# Design review: a minibinder for a carboxyltransferase domain-containing protein

A loop phenylalanine, surrounded by prolines and other aromatic rings, marks this site on a carboxyltransferase domain-containing protein from Alphaproteobacteria. The binder is a 64-residue, three-helix miniprotein. All structures and outcomes here are model predictions, unverified by experiment.

Target: MDIRVLTLGDSAFTIEFPKLKGAIGARSVRALRSCIEQEIDEGRLSGVFDIISASRSLTVCLNPDVANYSDVVESISVLAKKPLNNEGGHKSLWVLPACYEGDLAPDLSDVARRSGLSVEDVVSIHSSAIYDIFLIGFLPGFAFMGEIDPRLQFPRRTSPRIRVPAGSVGIANEQTAVYPWESPGGWHLIARCPVPFFDSAWAQPSLLSPGGSVKFRPISAEEYDDVTADLSAGRISPQSFLTNGEES

Starting binder: MSRYQRRLRRIIEDNADQNEYARAMQEFLRDVRRDVDDEDEREDFARFFNEMEDEWFDYWIRRQ

Here is the predicted structure of the unmutated complex.
């Protein structure tokens, strides 16, 4: 992980991730913050009195009467250089079914054309990755996930839809998400997921949480209908798509 | 569309709990679907909604 360390006098410094953008930058900052907080909680780091997050940087403020500035800079720099996978906390892995076929995927052919890839390659690239959940909200249950493969990264549609169907799997810029409700939206719709992501009657109304991870499993239109029926009938629950952190 | 814009901003900026926010947003989107019939107005609203999503994302990603 490329980082830059900017000293701010003798009592603060900033870690930057200068080559990261969007959700990956925010994910790296959040992962680093979590690691620092864990080191503090476990007594391996002291004298940090504030941590200030920005989109691709994190500023650490030290009490100079307690902390050795150089030691803290070195310790945190080591943490910041570590890869993002499995660092900094527990992760829940959701394996969500998604159908990339026909009317369930209205923008898939256009995404393939714009990327210079076959439809099969777009599906393989999108469904083979594990995505981190960075934020949930704006639409309740809407999880902003990323980062998607650069070959699939396009701006939002210039003419957004007023009615994106619930369950639509979208991509835009560095991110992918599932629309939890019928809503307006400008993301490119490449699949549909039959799993509900929000219900006010659940003990926890949002299915997904920040810090969790998602992998999509391609399913046929027939399996999509079967899973939809099983969910509607209560034969399976949405929580059953949560795994114990192992995909295979 | 300015009353819808103000209403959406109020929903986003309110400190409502998750369920109250969800009800307000659901009711708002239902009202827009019912009351906005003109195709150009629908497209303008969808663009505004996307802009508010971007603003919301940019605000909250910095505070993670």
């Amino acid at each position: 992980m490329d980082i830059r360390v900017l000293t701010l006098g003798d009592s603060a410094f900033t870690i930057e991730f200068p080559k990261l953008k969007g959700a990956i930058g925010a994910r790296s900052v959040r992962a680093l913050r979590s690691c620092i907080e864990q080191e503090i909680d476990e007594g391996r780091l002291s004298g940090v009195f504030d941590i200030i997050s920005a989109s691709r940087s994190l500023t650490v403020c030290l009490n100079p009467d307690v902390a050795n500035y150089s030691d803290v800079v070195e310790s945190i720099s080591v943490l910041a250089k570590k890869p993002l996978n499995n660092e900094g906390g527990h992760k829940s892995l959701w394996v969500l079914p998604a159908c990339y076929e026909g009317d369930l995927a209205p923008d898939l052919s256009d995404v393939a054309r714009r990327s210079g890839l076959s439809v099969e390659d777009v599906v393989s690239i999108h469904s083979s990755a594990i995505y981190d959940i960075f934020l949930i909200g704006f639409l309740p249950g809407f999880a902003f996930m990323g980062e998607i493969d650069p070959r699939l990264q396009f701006p939002r549609r210039t003419s957004p839809r007023i009615r994106v169907p619930a369950g639509s799997v979208g991509i835009a810029n560095e991110q992918t998400a599932v629309y939890p409700w019928e809503s307006p939206g400008g993301w490119h719709l490449i699949a549909r997921c039959p799993v509900p992501f929000f219900d006010s009657a659940w003990a926890q109304p949002s299915l997904l949480s920040p810090g969790g991870s998602v992998k999509f499993r391609p399913i046929s239109a027939e399996e999509y209908d079967d899973v939809t029926a099983d969910l509607s009938a209560g034969r399976i629950s949405p929580q059953s798509f949560l795994t114990n952190g192992e995909e295979s | 569309m300015s009353r819808y814009q103000r209403r959406l901003r109020r929903i986003i900026e309110d400190n409502a709990d998750q369920n109250e926010y969800a009800r307000a947003m659901q009711e708002f989107l239902r009202d827009v679907r019912r009351d906005v019939d003109d195709e150009d107005e629908r497209e303008d609203f969808a663009r505004f909604f996307n802009e508010m999503e971007d603003e919301w994302f940019d605000y909250w990603i910095r505070r993670q």

That phenylalanine is the target's Phe138. Residues numbered above 64 belong to the target, and the rest to the binder unless stated otherwise. Each variant is made from the current lead and compared with it.

## 1. Gln18 to Met, Leu29 to Phe, Ala46 to Leu, Glu53 to Asp

Gln18 touches Phe198, Leu29 meets Ser183 and Pro184, and Ala46 faces Pro160 and Ile162. Glu53 pairs with Arg156 and hydrogen-bonds to Trp187. For this variant, predicted association is strongly disfavored relative to the starting design. No reliable placement emerges, and no single edit can be blamed.

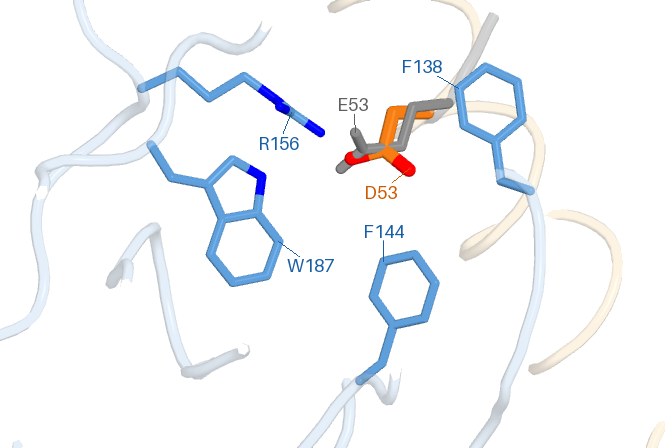
Glu53 to Asp, laid onto the earlier pose near Phe138, Arg156 and Trp187, with the old side chain gray, the new orange and target residues blue. These views use one predicted model apiece and draw its polar contacts as dashes; only those that persist from model to model count as bonds in the text.

## 2. Tyr21 to Phe

Tyr21, on helix 2, rests against Phe138 and Pro140 and hydrogen-bonds to the Phe138 backbone. Note on this edit: predicted binding drops sharply. Phe21 keeps only Pro140, and Glu53 loses its bond to Trp187. The hydroxyl may help seat the ring in this particular design.

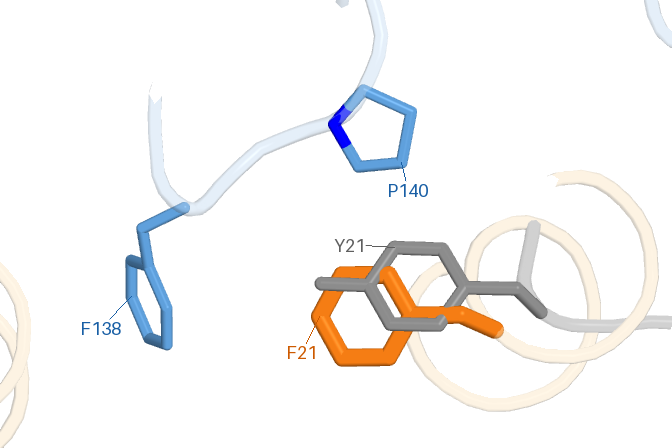
Tyr21 to Phe beside Phe138 and Pro140.

## 3. Glu53 to Lys

Glu53, on helix 3, lies against Phe138 and Phe144 while bonding to Arg156 and Trp187. According to the prediction, lysine makes the binder worse at holding the target. The aromatic contacts survive, but both polar links go. Arg156 probably misses its acidic partner.

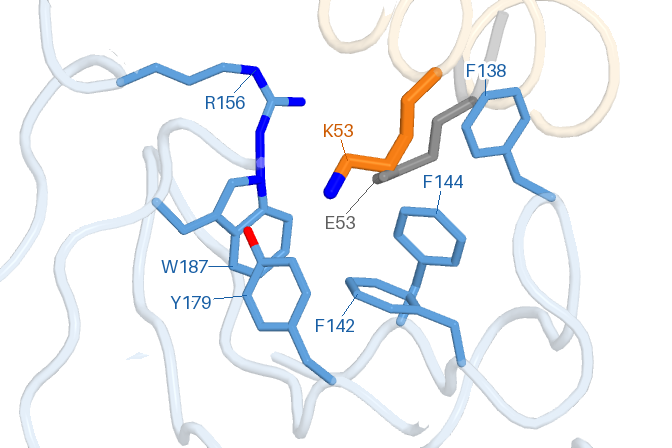
Glu53 to Lys among Phe138, Phe144, Arg156 and Trp187.

## 4. Phe49 to Trp

Phe49, on helix 3, nestles among Phe138, Leu139 and Pro184. In the model, tryptophan appears to boost binding. It keeps those contacts and adds a hydrogen bond to the Pro184 backbone, so the indole likely supplies both nonpolar bulk and a well-placed donor. This variant becomes the current lead.

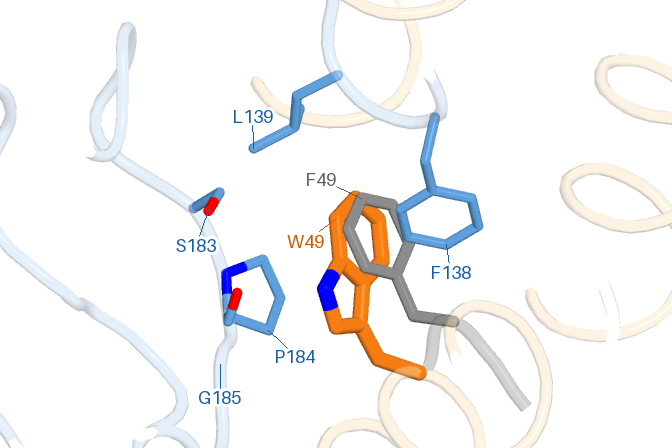
Phe49 to Trp with Phe138, Leu139 and Pro184.

## 5. Arg33 to Gln

Arg33, on helix 2, forms a salt bridge and a backbone hydrogen bond with Glu182, but sits near positively charged Arg163. If you make this edit, predicted binding stays put. Gln33 touches only Arg163. Lost attraction and relieved repulsion may cancel, and the lead keeps arginine.

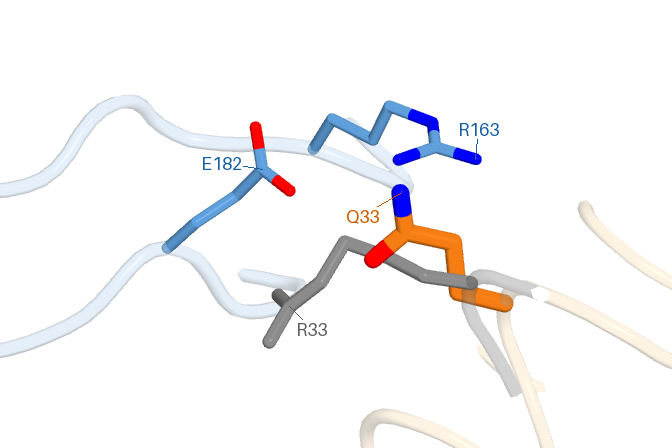
Arg33 to Gln beside Arg163 and Glu182.

## 6. Asn19 to Leu

Asn19, on helix 2, only grazes Phe198, Ser200 and Pro205. With leucine, predicted association is on par with the current lead. Leu19 settles against Ser200 and Pro205, perhaps too peripherally to matter, and is not retained.

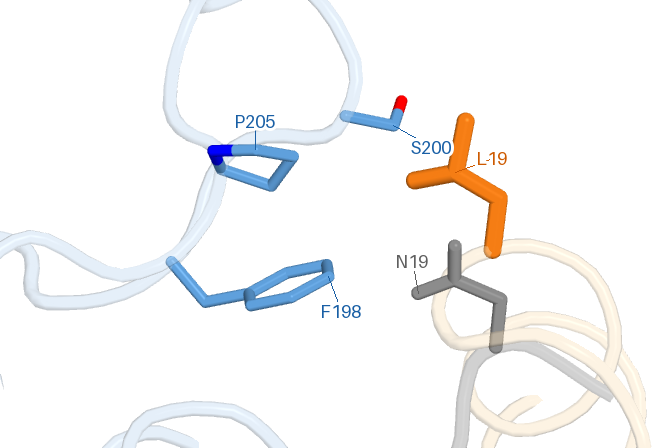
Asn19 to Leu near Phe198, Ser200 and Pro205.

## 7. Trp56 to Tyr

Trp56, on helix 3, covers Gly137, Phe138 and Phe144. Note on this edit: computed binding falls steeply. Tyr56 reaches Leu135 and hydrogen-bonds to the Phe138 backbone, but loses Phe144. The new bond apparently cannot replace the indole's broad surface.

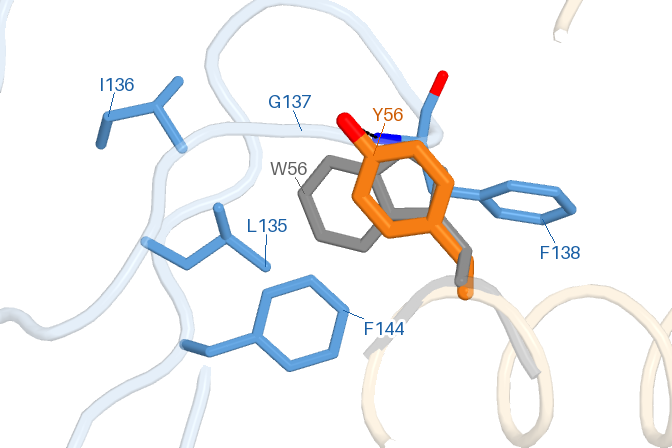
Trp56 to Tyr near Leu135, Phe138 and Phe144, with the old binder laid onto the new pose.

## 8. Ile12 to Val, Gln18 to Tyr, Ala46 to Gln, Glu53 to Asp

Ile12, on helix 1, touches Phe138, and Gln18 meets Phe198 and Pro205. Ala46 faces Pro160 and Ile162, while Glu53 bonds to Arg156 and Trp187. According to the prediction, these edits make the binder much worse at holding the target. Its position is uncertain. As in variant 1, position 46 grows and position 53 shortens, but neither change is isolated.

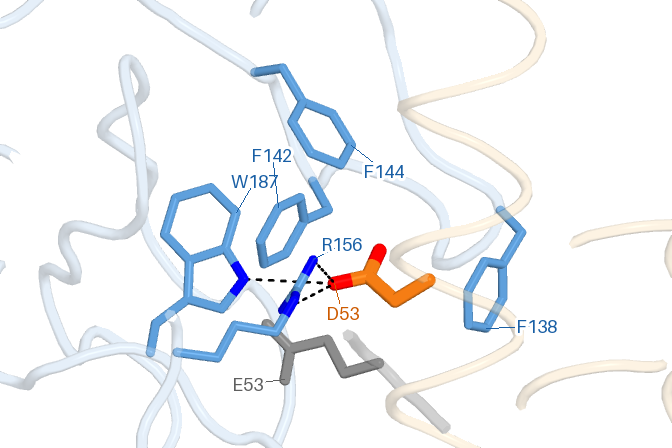
Glu53 to Asp with Phe138, Arg156 and Trp187.

## 9. Ala46 to Val, Asp54 to Glu, Trp56 to Val, Phe57 to Asn

Along helix 3, Ala46 meets Pro160 and Ile162, and Asp54 pairs with Arg156. Trp56 and Phe57 cover the patch around Leu135, Phe138 and Phe144. In the model, this set appears to compromise binding severely. The salt bridge persists and Asn57 bonds to the Phe138 backbone, but Val56 keeps only Phe138. Lost aromatic surface is a plausible cause.

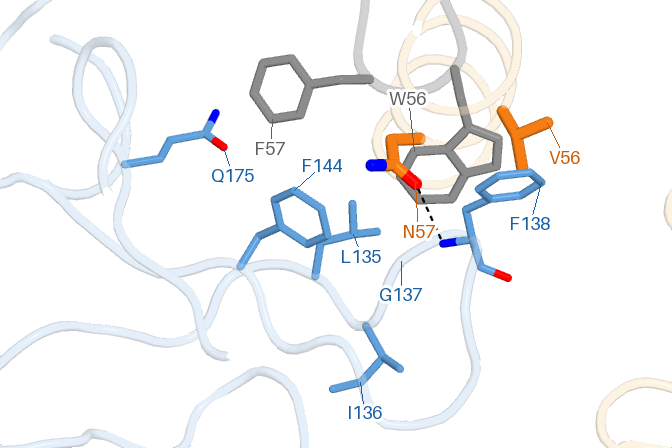
Phe57 to Asn and Trp56 to Val near Leu135, Phe138 and Phe144.

## 10. Gln64 to Ala

Gln64, the last residue, leans on Leu135. If you make this edit, expected binding holds steady. Ala64 just brushes Leu135 and the target's Ile52, suggesting that the terminal side chain contributes little. The lead is unchanged.

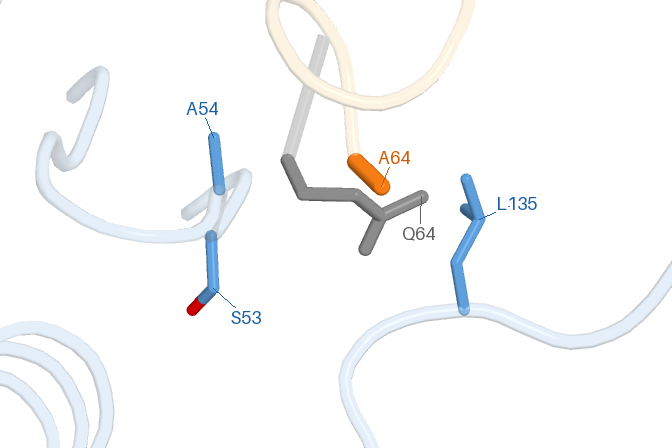
Gln64 to Ala near the target's Ser53, Ala54 and Leu135, with the old binder laid onto the new pose.

## 11. Tyr21 to Trp, Met25 to Val, Trp49 to Val, Glu53 to Tyr

Tyr21, Trp49 and Glu53 all border Phe138, with Trp49 also bonding to Pro184 and Glu53 to Arg156. Met25 touches Trp181. For this variant, predicted association is heavily disfavored. The model finds no dependable arrangement, possibly because so much changes around Phe138 at once.

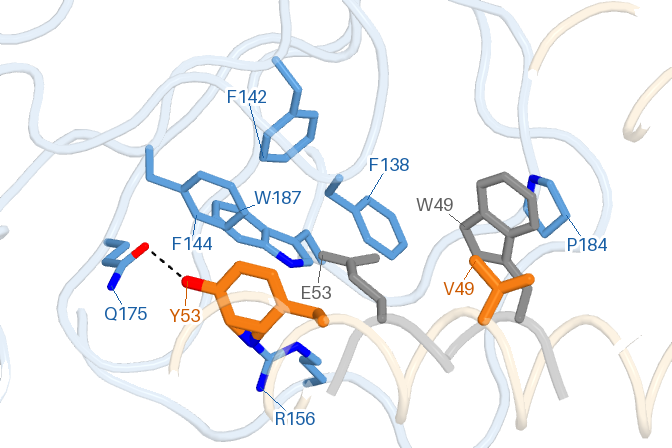
Glu53 to Tyr and Trp49 to Val with Phe138, Arg156 and Pro184.

## 12. Asn19 to His, Tyr21 to Met, Ala46 to Tyr, Met52 to Val

Asn19 skims Ser200, Tyr21 and Met52 contact Phe138, and Ala46 faces Pro160 and Ile162. Note on these edits: predicted binding goes far down. His19 bonds to the Ser200 backbone, but Met21 leaves Phe138 and Val52 hardly reaches it. Tyr46 trades Pro160 for Pro184 while neighboring Arg42 and Phe45 lose contacts, which may reflect crowding.

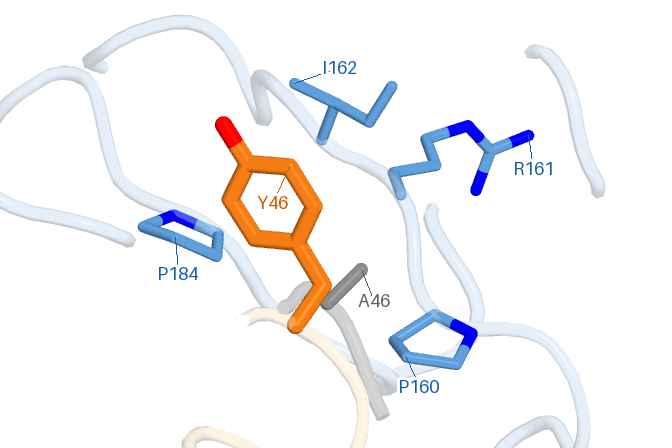
Ala46 to Tyr with Pro160, Ile162 and Pro184.

## 13. Trp49 to Gly

Trp49 spans Phe138, Leu139 and Pro184 and bonds to the Pro184 backbone. According to the prediction, glycine makes the binder far worse at holding the target. No trustworthy complex results. Glycine presumably leaves a cavity and may also loosen helix 3.

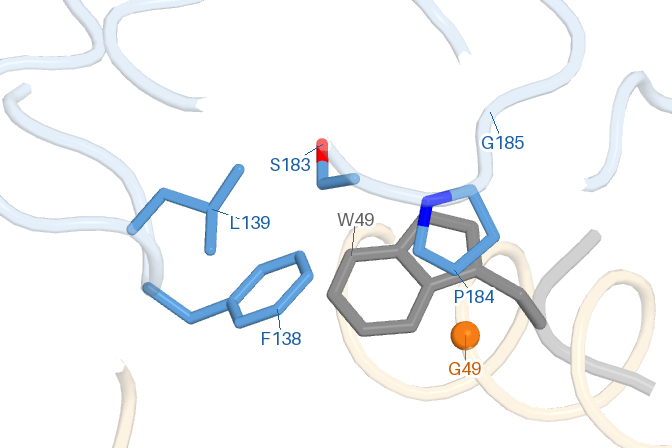
Trp49 to Gly near Phe138, Leu139 and Pro184.

## 14. Trp56 to Met

Trp56 lies across Gly137, Phe138 and Phe144. In the model, methionine appears to undermine binding badly. Met56 makes no lasting target contact, and Glu53 loses its bond to Trp187. Together with the tyrosine result, this suggests that the indole's size and shape matter beyond hydrophobicity alone.

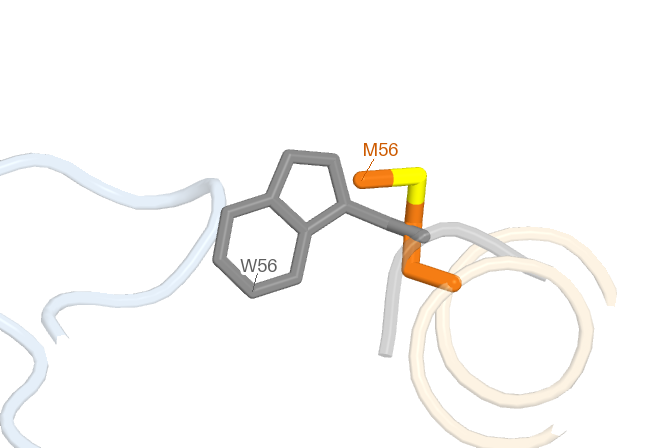
Trp56 to Met, with the old binder laid onto the new pose and no target residue close enough to draw.

## 15. Arg33 to Tyr, Glu43 to Gln, Asn50 to Glu, Glu53 to Lys

Arg33 pairs with Glu182 beside Arg163, and Glu43 has no stable partner. Asn50 bonds to the Gly186 backbone, and Glu53 to Arg156 and Trp187. If you make these edits, predicted binding goes up, and this variant becomes the current lead.

Tyr33 and Gln43 hydrogen-bond to the backbones of Ile162 and Pro160, respectively. Glu50 keeps the Gly186 bond and forms a salt bridge with Arg156, while Lys53 lies along Phe138 and Phe144. Glu50 may take over the acidic role, which would explain why the lysine disfavored in variant 3 is tolerated here. No edit can be credited individually.

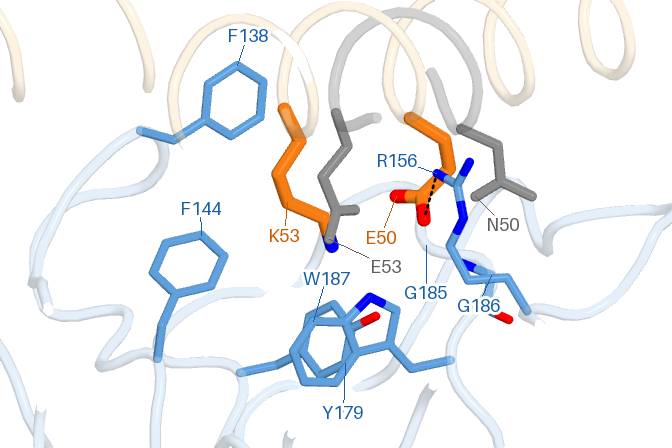
Asn50 to Glu and Glu53 to Lys with Phe138, Phe144, Arg156 and Gly186.

## 16. Leu29 to Glu, Glu50 to Asn, Phe57 to Leu, Gln64 to Trp

Leu29 skirts the loop around Ser183, and Glu50 pairs with Arg156. Phe57 meets Leu135, Phe144 and Gln175, and Gln64 touches Leu135. For this variant, predicted association is strongly disfavored relative to the current lead. Glu29 touches Ser183 and Trp64 reaches Ile136 and Gly137, but Asn50 gives up the salt bridge and Leu57 leaves Phe144 and Gln175. Either loss could contribute.

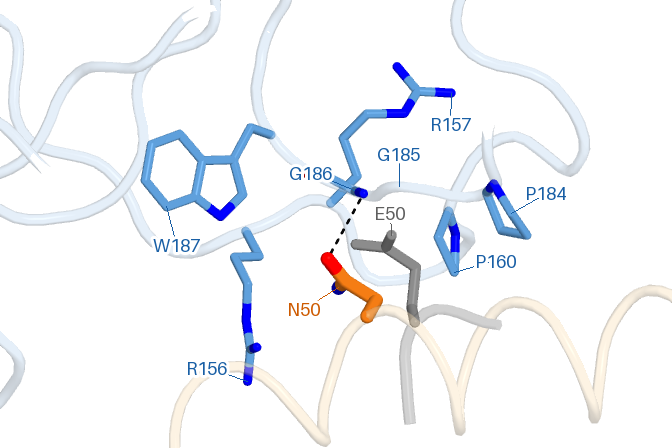
Glu50 to Asn beside Arg156, Pro160 and Gly186.

## 17. Gln18 to Glu

Gln18, on helix 2, rests against Phe198 and Pro205. Note on this edit: predicted binding stays level. Glu18 keeps both and adds a hydrogen bond to Ser206, which may merely replace one with water. The lead keeps glutamine.

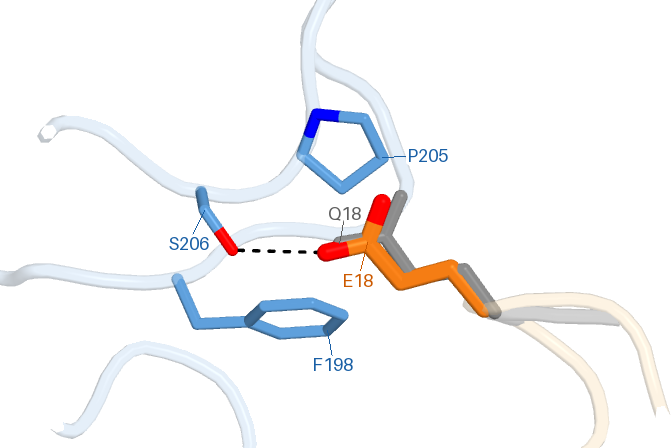
Gln18 to Glu with Phe198, Pro205 and Ser206.

## 18. Tyr21 to Gln

Tyr21 still contacts Pro140 and bonds to the Phe138 backbone. According to the prediction, glutamine makes the binder no better or worse at holding the target. Gln21 only grazes Pro140, while Lys53 gains Phe142 and Trp187. The tyrosine's bond is therefore dispensable in this lead, which nonetheless keeps it. The contacts do not explain the contrast with variant 2, though the intervening edits may matter.

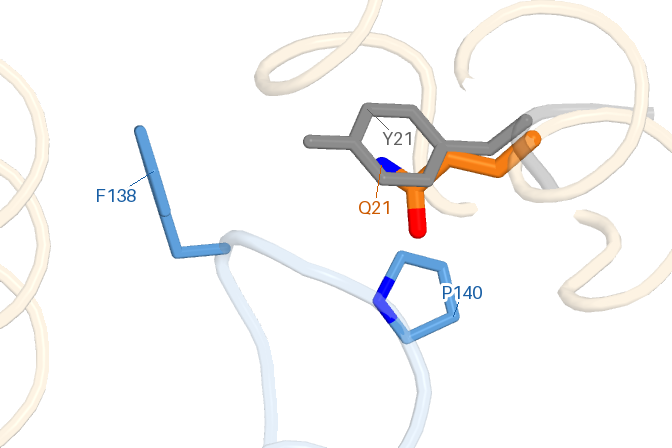
Tyr21 to Gln beside Phe138 and Pro140.

## What the predictions favor

The best design is variant 15, which carries Tyr33, Gln43, Trp49, Glu50 and Lys53. It is predicted to bind far better than the starting design, with a confidently modelled interface.

Final binder: MSRYQRRLRRIIEDNADQNEYARAMQEFLRDVYRDVDDEDERQDFARFWEEMKDEWFDYWIRRQ

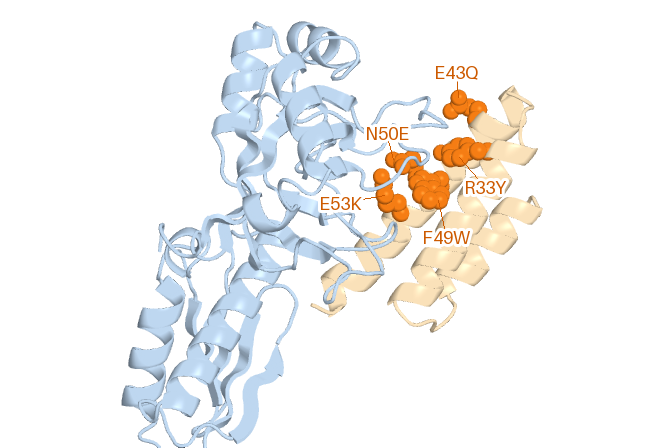
The final complex, with the target pale blue, the binder pale orange and side chains that differ from the start as orange spheres.

The predictions favor large aromatics on helix 3 around Phe138. The clearest cases are tryptophan at position 49, reaching the Pro184 backbone, and tryptophan at 56, spanning Gly137 to Phe144. They also favor a glutamate facing Arg156, from position 53 or 50, alongside Asp54.

Evidence from combined edits is weaker, but supports Phe57 over Leu135 and Phe144, a small residue at 46, and Tyr33 and Gln43 as backbone hydrogen-bond partners. The substitutions tried singly at 18, 19 and 64 make little predicted difference. Position 21 appears context-dependent, so tyrosine is the cautious choice.

Avoid shrinking either tryptophan, removing the glutamate at Arg156 without a replacement, or reshaping several neighbors of Phe138 at once.